The target was the chemotaxis protein CheW from Sphingorhabdus soli, possibly a single domain of it. The site lay mostly along beta strands, with adjoining loops and a little helix, and mixed hydrophobic with charged side chains.

Target sequence: MERLYLIAQLAGTRVALRSSDVDSVVIVRNVTPVPQTQPHLVGLFALRSRVMTLIDARVVVGADTAAHGADGDKAIVVKVGGHAYGIIADAVEDACFLDGEELPIRGKLSPGWRAIAEAMIEHAGETVLVVNPERLVNPPLAHAA

Starting antibody Fv: VH: QVQLVQSGGGVVQPGRSLKLSCLASGYSITELDMNWVKQRPGRGLEWIGRIDADDGSTHYNQDFKDRFTISRDKSKNTLYLQMNSLRPEDTAVYYCARDNFLGLIDWGQGTLVTVSS VL: DIQMTQSPSTLSASVGDRVTITCKASENDYNFLSWYQQKPGKAPKLLIYGASTLHTGVPSRFSGSGSGTDFTLTISSLQPDDFATYYCGQHLDSLFTFGQGTKVEVK

Computed backbone of the complex, before any changes:
């Protein structure tokens, strides 16, 4: 059985998202800042009549301490709890059907990546993490050491 | 296996209305956005609009917004294009197509609409 | 809206020829660019997306290149099945616009 995955780079790491979790891919423009009550939130982005909260995956996985967003960044729009969120991506590489099974995560992951990754799947001869967008949107709060 | 089977075309007089259907099988029309595309005889492709998979909101090319309406019936897994106040320049083949975020990956077979007296 | 200008409009070629079709966007589309093939009486088929990624099942003689505003579809060695009309299409922010098409016909 083949399932459609979006292949992207988040915080410098190649990942896969299940198509059922993805709404669209957009280019971020004219971000409205919000008070920073959670470190991973970038701000609000309006596209047509739809407003979405932008998420910086770098903060979620512990690769950065404060969220950043810039005009021209790509964002993967995901559906969580009936709401749209934009996950800023370094790249969106492919949308492809993969016929391999999702496998349990094996090997070491940093705590940030372990918090959001659900599985592994083979793509183009390498193993990529399958990430859960709900965990990206609602990550465990990170406190600086 | 995804299939998009279209129906509802025909010959109509100017000023009349017509509703086109696009029946999906092999997936739910709520999984990916669905689009309508127009192709006049001997001409290129022109996007009409789409319906968002998640919330059913519609978005249109401004050239069609005032006369064409996209809708769906989730229980029948069917996409519709309502065309009102038809003009001779609406004579075309109309395609429904499924969006994979990076392109239109599956297309219906097309429905011919002829607007003529 | 981003306008797509495709050239040439018509191209005569023989089996075995290298065929190049160009597409120019009026502004940066961030590689939200696809190529489609259409034969008479048939629906278009997706060939390439993301400017350069081959869709599943498309023969490797097809390739896409370019970025930003200038894009190229290449057929390295034209086959009889490749006589068709080709369209580029962009969909930045899920707004689709297409080039006018290039008809590749028998020389």
């Amino acid at each position: 059985m083949e399932r459609l995955y979006l292949i992207a780079q988040l915080a410098g790491t190649r990942v896969a998202l299940r198509s059922s979790d993805v709404d669209s891919v957009v280019i971020v423009r004219n971000v409205t800042p919000v008070p920073q009550t959670q470190p991973h939130l970038v701000g609000l982005f309006a596209l047509r009549s739809r407003v979405m909260t932008l998420i910086d995956a770098r903060v979620v996985v512990g690769a950065d301490t404060a969220a950043h967003g810039a005009d021209g960044d790509k964002a993967i729009v995901v559906k969580v709890g009936g709401h749209a969120y934009g996950i800023i991506a370094d790249a969106v590489e492919d949308a492809c059907f993969l016929d391999g099974e999702e496998l349990p995560i094996r090997g070491k992951l940093s705590p940030g990546w372990r918090a959001i990754a659900e599985a592994m799947i083979e793509h183009a001869g390498e193993t990529v993490l399958v990430v859960n967008p709900e965990r990206l949107v609602n990550p465990p709060l990170a406190h600086a050491a | 296996q995804v299939q998009l089977v279209q129906s509802g075309g025909g010959v109509v007089q100017p000023g009349r209305s017509l509703k086109l259907s696009c029946l999906a099988s092999g997936y739910s029309i709520t999984e990916l956005d669905m689009n309508w595309v127009k192709q006049r005889p001997g001409r290129g492709l022109e996007w009409i609009g789409r319906i968002d998979a998640d919330d059913g909101s519609t978005h249109y090319n401004q050239d069609f917004k005032d006369r064409f309406t996209i809708s769906r019936d989730k229980s029948k897994n069917t996409l519709y294009l309502q065309m009102n106040s038809l003009r001779p320049e609406d004579t075309a083949v109309y395609y429904c197509a499924r969006d994979n975020f990076l392109g239109l990956i599956d297309w219906g077979q097309g429905t011919l609409v002829t607007v003529s007296s | 809206d981003i306008q797509m200008t495709q050239s040439p409009s018509t191209l005569s070629a023989s089996v075995g020829d290298r065929v190049t079709i160009t597409c120019k966007a009026s502004e940066n589309d961030y590689n939200f660019l696809s190529w489609y093939q259409q034969k008479p009486g048939k629906a278009p088929k997706l060939l390439i997306y993301g400017a350069s990624t081959l869709h599943t099942g498309v023969p490797s003689r097809f390739s896409g290149s370019g970025s930003g505003t200038d894009f190229t579809l290449t057929i390295s060695s034209l086959q009889p099945d490749d006589f068709a009309t080709y369209y580029c299409g962009q969909h930045l922010d899920s707004l689709f616009t297409f080039g006018q098409g290039t008809k590749v016909e028998v020389k």

All structures and binding outcomes here came from a model's predictions, not from measurement. Numbering runs sequentially along each chain. Antibody residues are marked heavy or light, and all others belong to CheW. Each round was made from, and compared with, the best design so far.

## Round 1: heavy L102V

In CDR-H3, heavy L102 lay against CheW D94 and A95. Shortening it to valine was predicted to be tolerated, with no real gain, and the starting design stayed. Valine only grazed V92 and D94, while light Y49 picked up contacts with E93 and heavy D54 came near the like-charged D23. These gains and losses may have cancelled out.

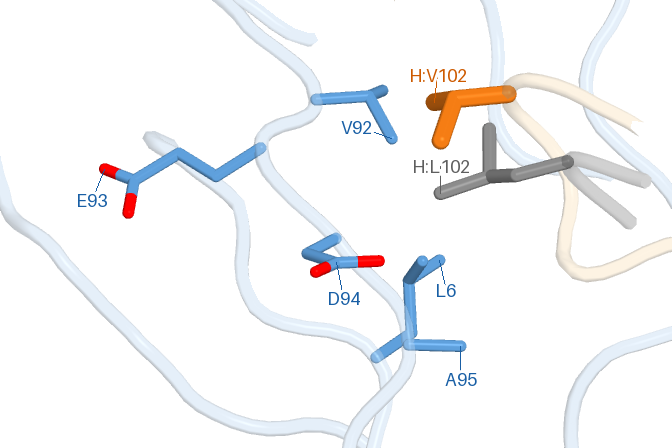
Heavy L102V near V92, D94 and A95, with the old side chain gray, the new one orange and target residues blue. Dashes in these pictures mark polar contacts in a single prediction; a bond that most other predictions lack is treated as absent in the text.

## Round 2: heavy R98N

Heavy R98, at the base of CDR-H3, only brushed F97. Asparagine there was predicted to be severely damaging and was dropped. The model could no longer place the antibody with confidence. So slight a contact hardly explained this, though arginine at this position often supports the loop's shape.

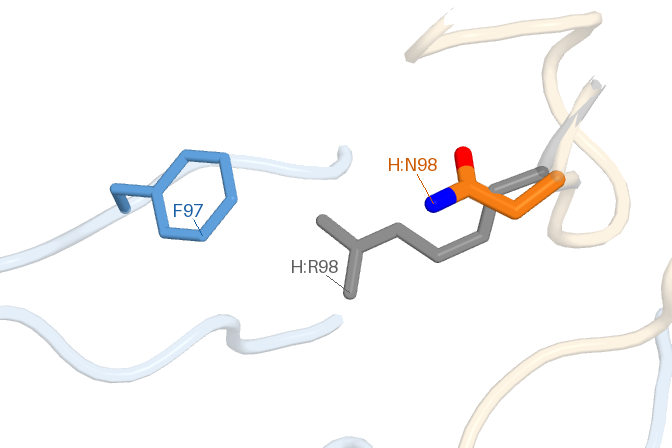
Heavy R98N beside F97, overlaid on the earlier pose.

## Round 3: light S94G

Light S94, in CDR-L3, made glancing contact with S24. Removing its side chain was predicted to be advantageous, and the variant became the best design so far. Glycine had no lasting contact with CheW, so any benefit was probably indirect. Its flexible backbone may have helped neighboring light D93 settle against the target.

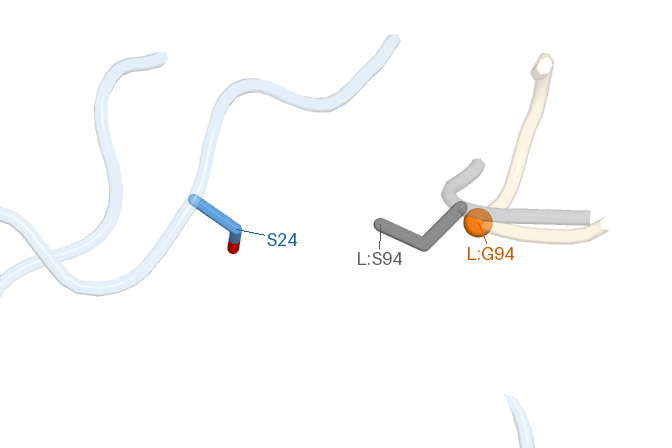
Light S94G beside S24.

## Round 4: light D93Y

Light D93, also in CDR-L3, formed a salt bridge with R29, rested on L47 and made a backbone hydrogen bond with R48. The prediction for tyrosine was heavily damaging, and it was discarded. No reliable pose emerged. A neutral ring could not replace the charge pairing with R29, and may also have crowded the spot.

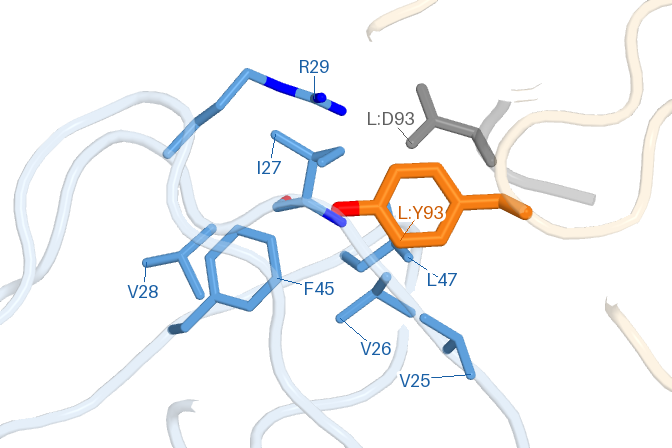
Light D93Y near I27, R29 and L47, overlaid on the earlier pose.

## Round 5: heavy F101H

From CDR-H3, heavy F101 packed against S19, V22, D23 and S24. Histidine was predicted to be very damaging, so phenylalanine stayed. The complex lost any well-defined arrangement. Although histidine is also aromatic, it is smaller and more polar, and probably filled this surface less well while costing more to bury.

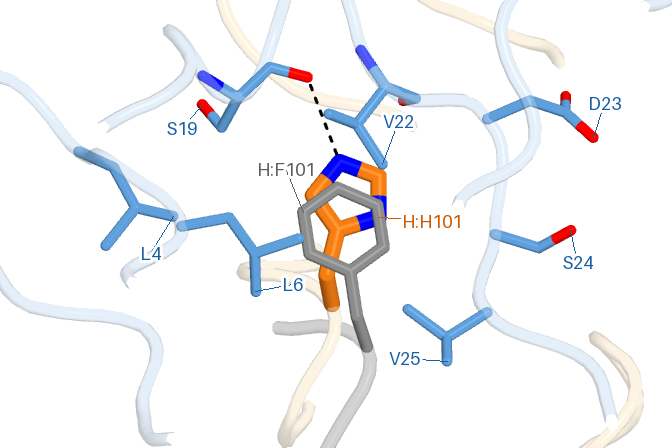
Heavy F101H among S19, V22, D23 and S24.

## Round 6: heavy D33E

Heavy D33, in CDR-H1, had no consistent contact with CheW. Lengthening it to glutamate was predicted to be strongly damaging and was not kept. The variant's placement was uncertain. One plausible reason was that the extra carbon carried the negative charge closer to CheW's acidic D23.

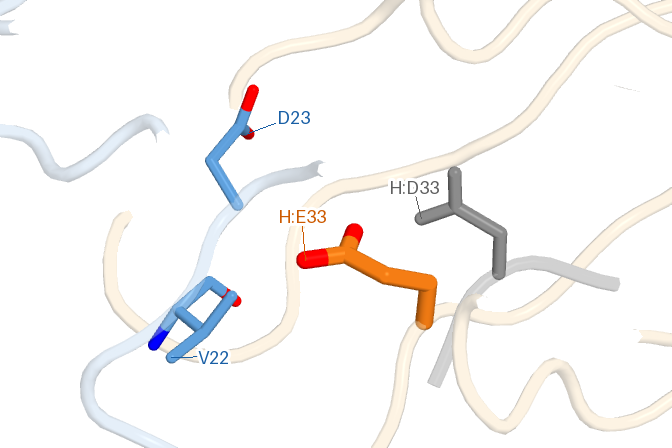
Heavy D33E near V22 and D23.

## Round 7: light T53S

Light T53, in CDR-L2, sat at the fringe of the interface, just reaching E93. Serine was predicted to be highly damaging, and threonine remained. Losing a single methyl group left the model without a dependable pose, a result the contacts did not explain.

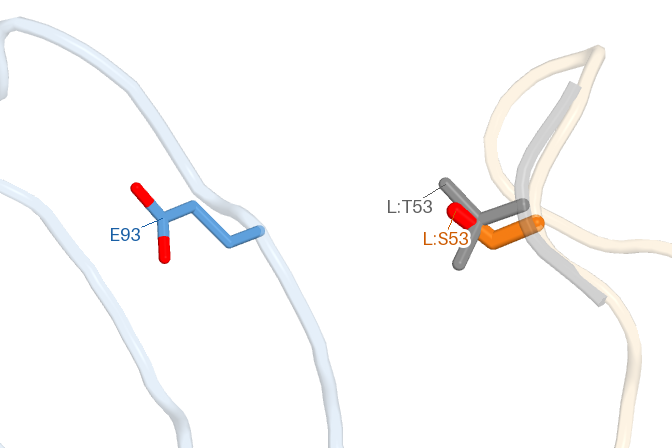
Light T53S beside E93.

## Round 8: light N31I and light D93Y

Light N31, in CDR-L1, held no stable target contact, while light D93 engaged R29, L47 and R48. Together, isoleucine and tyrosine were predicted to be severely damaging, and neither was retained. The docking was again unresolved. Light D93Y had done as much by itself, so this round revealed little about the isoleucine.

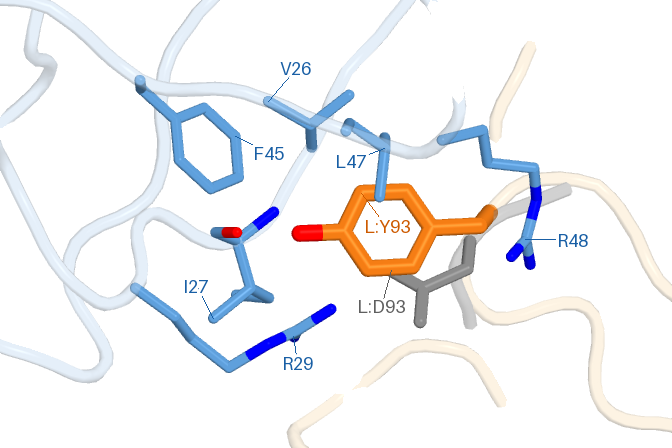
Light D93Y near R29, L47 and R48, overlaid on the earlier pose.

## Round 9: heavy L32N

Heavy L32, in CDR-H1, made a hydrophobic contact with L4. A change to asparagine was predicted to be very damaging and was set aside. No convincing pose remained. The two side chains are similar in size, which suggested that the trouble lay in putting a polar amide against CheW's leucine.

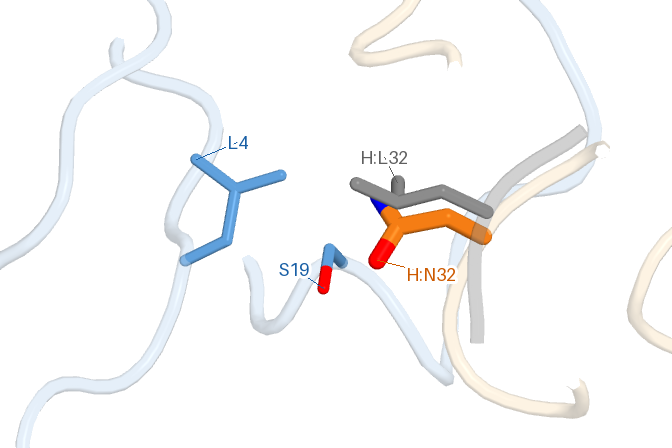
Heavy L32N near L4 and S19.

## Round 10: heavy E31G and light D93W

Heavy E31, in CDR-H1, skimmed S19, and light D93 still paired with R29 beside L47 and R48. The combination of glycine and tryptophan was predicted to be heavily damaging, leaving the round 3 design in place. The model could not settle on a complex. Tryptophan probably shared tyrosine's problems of bulk and missing charge, but neither change was tried alone.

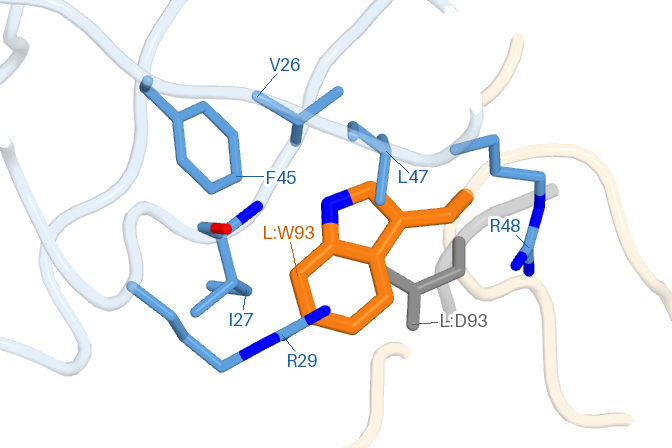
Light D93W near R29, L47 and R48, overlaid on the earlier pose.

## Round 11: light F32P

Light F32, in CDR-L1, covered the hydrophobic strand residues V25, V26 and I27. Proline was predicted to be strongly damaging and went no further. Its pose could not be established. Proline removed the broad aromatic surface and restricted the backbone, and either effect could have been responsible.

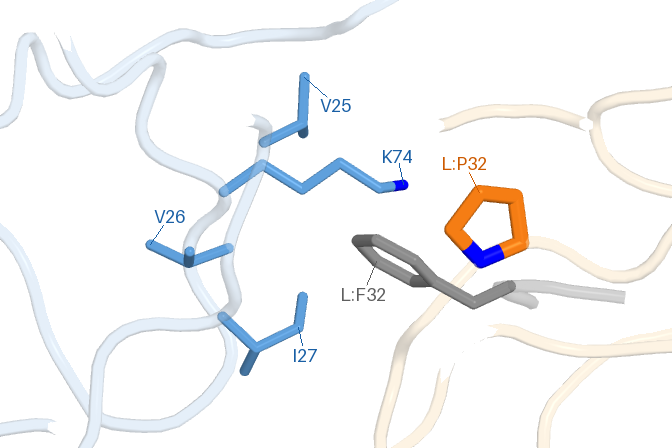
Light F32P near V25, V26 and I27, overlaid on the earlier pose.

## Round 12: heavy D33I

Heavy D33 still lacked a regular partner on CheW. Isoleucine was predicted to be advantageous and joined light S94G in the best design so far.

The new side chain made only faint contact with D23, but heavy R50 gained a salt bridge with D23 and a hydrogen bond to its backbone. Heavy E31 also gained a backbone hydrogen bond with S19. In exchange, light F32 came off V26 and I27, and light D93 lost its bond with R48. Removing an acid near D23 probably eased repulsion and freed heavy R50 to pair with it, which also fitted the glutamate result.

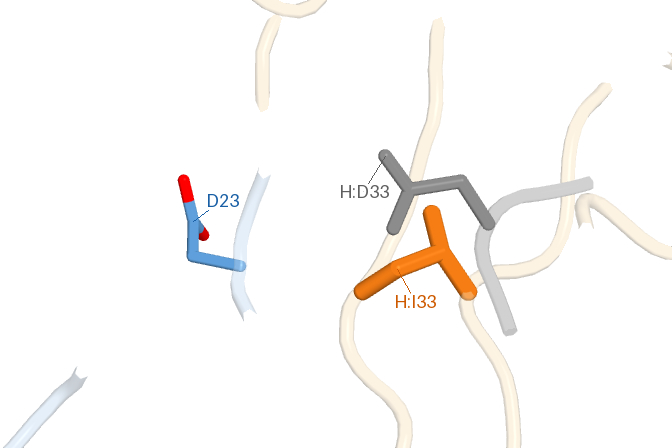
Heavy D33I beside D23.

## Round 13: light D93G

Light D93 now bridged to R29, packed on L47, hydrogen-bonded to the I27 backbone and made a backbone-to-backbone bond with V25. Glycine was predicted to be damaging, though less so than the aromatic replacements, and was not adopted.

Only the V25 bond, which needed no side chain, survived. Light F32 also lost its packing on K74, and light Y49 its packing on D94. Since glycine added no bulk, the aspartate's own interactions appeared to matter.

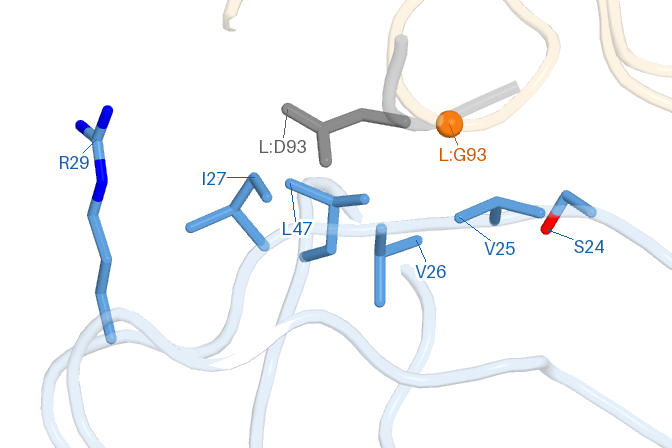
Light D93G near V25, I27, R29 and L47.

## Round 14: light Y30F and light L95E

Light Y30, in CDR-L1, leaned on I27, and light L95, in CDR-L3, lay against R48. Phenylalanine and glutamate together were predicted to be advantageous, and both were carried forward.

Phenylalanine kept the I27 contact without a hydroxyl. Glutamate still packed on R48 and added a salt bridge to it. Heavy H59 gained a hydrogen bond to R48, and light D93 recovered its backbone bond there. Better pairing around this arginine was a plausible cause, but the two changes were never separated.

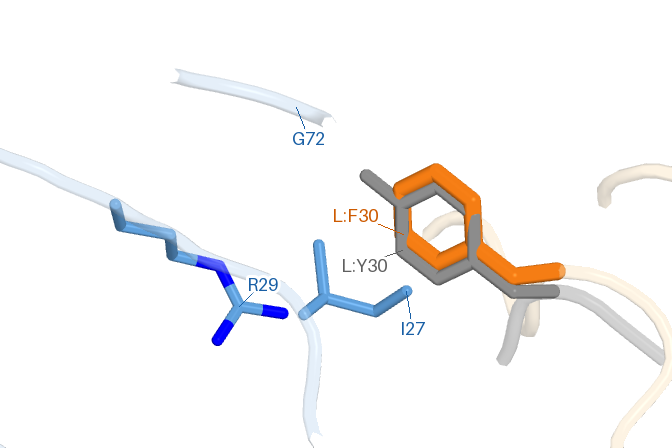
Light Y30F near I27, R29 and G72.

## Round 15: light N31I

Light N31 still made no persistent contact with CheW. Isoleucine, this time alone, was predicted to be severely damaging and was rejected.

It did not engage the target either, but CDR-L3's contacts shifted. Light D93 lost R29 and the I27 backbone and paired with CheW's R50 instead, while light L92 left V26. The asparagine may have helped hold the light-chain loops in position.

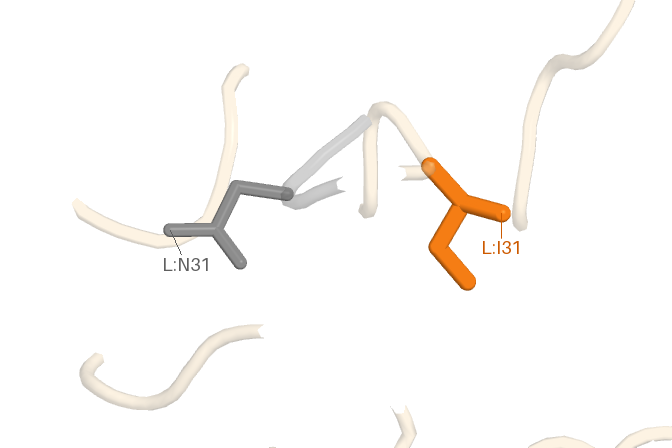
Light N31I, with the earlier antibody overlaid on the new pose.

## The resulting design

The best design overall came from round 14 and carried heavy D33I with light Y30F, S94G and L95E. It was predicted to be far better than the start, although confidence in its interface was only moderate.

Final sequences: VH: QVQLVQSGGGVVQPGRSLKLSCLASGYSITELIMNWVKQRPGRGLEWIGRIDADDGSTHYNQDFKDRFTISRDKSKNTLYLQMNSLRPEDTAVYYCARDNFLGLIDWGQGTLVTVSS VL: DIQMTQSPSTLSASVGDRVTITCKASENDFNFLSWYQQKPGKAPKLLIYGASTLHTGVPSRFSGSGSGTDFTLTISSLQPDDFATYYCGQHLDGEFTFGQGTKVEVK

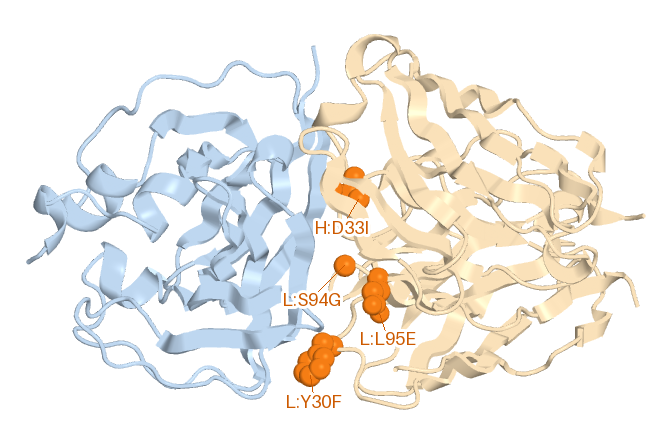
The final complex, with CheW pale blue, the antibody pale orange and the changed side chains as orange spheres.

## What the predictions favored

The predictions favored nonpolar side chains over CheW's hydrophobic patches. Heavy F101 lay across L4, L6, S19, V22 and D23, with heavy L32 on L4. Light F32 covered V25, K74 and V92, while light F30 and L92 met I27. Heavy L102, by D94 and A95, had room for variation, accepting valine.

Around this packing, the model preferred complementary charges: aspartate at light 93 for R29, glutamate at light 95 for R48, and heavy R50 for D23, with isoleucine rather than an acid at heavy 33. Heavy D52 and D55 paired with K79, though they were never varied. Glycine suited light 94.

The changes to avoid were polar replacements at heavy 32 and 101, proline at light 32, a longer acid at heavy 33, and loss of the aspartate at light 93. The predictions also favored keeping heavy R98, light N31 and light T53, which had little or no target contact when changed, yet where the replacements tried were very damaging.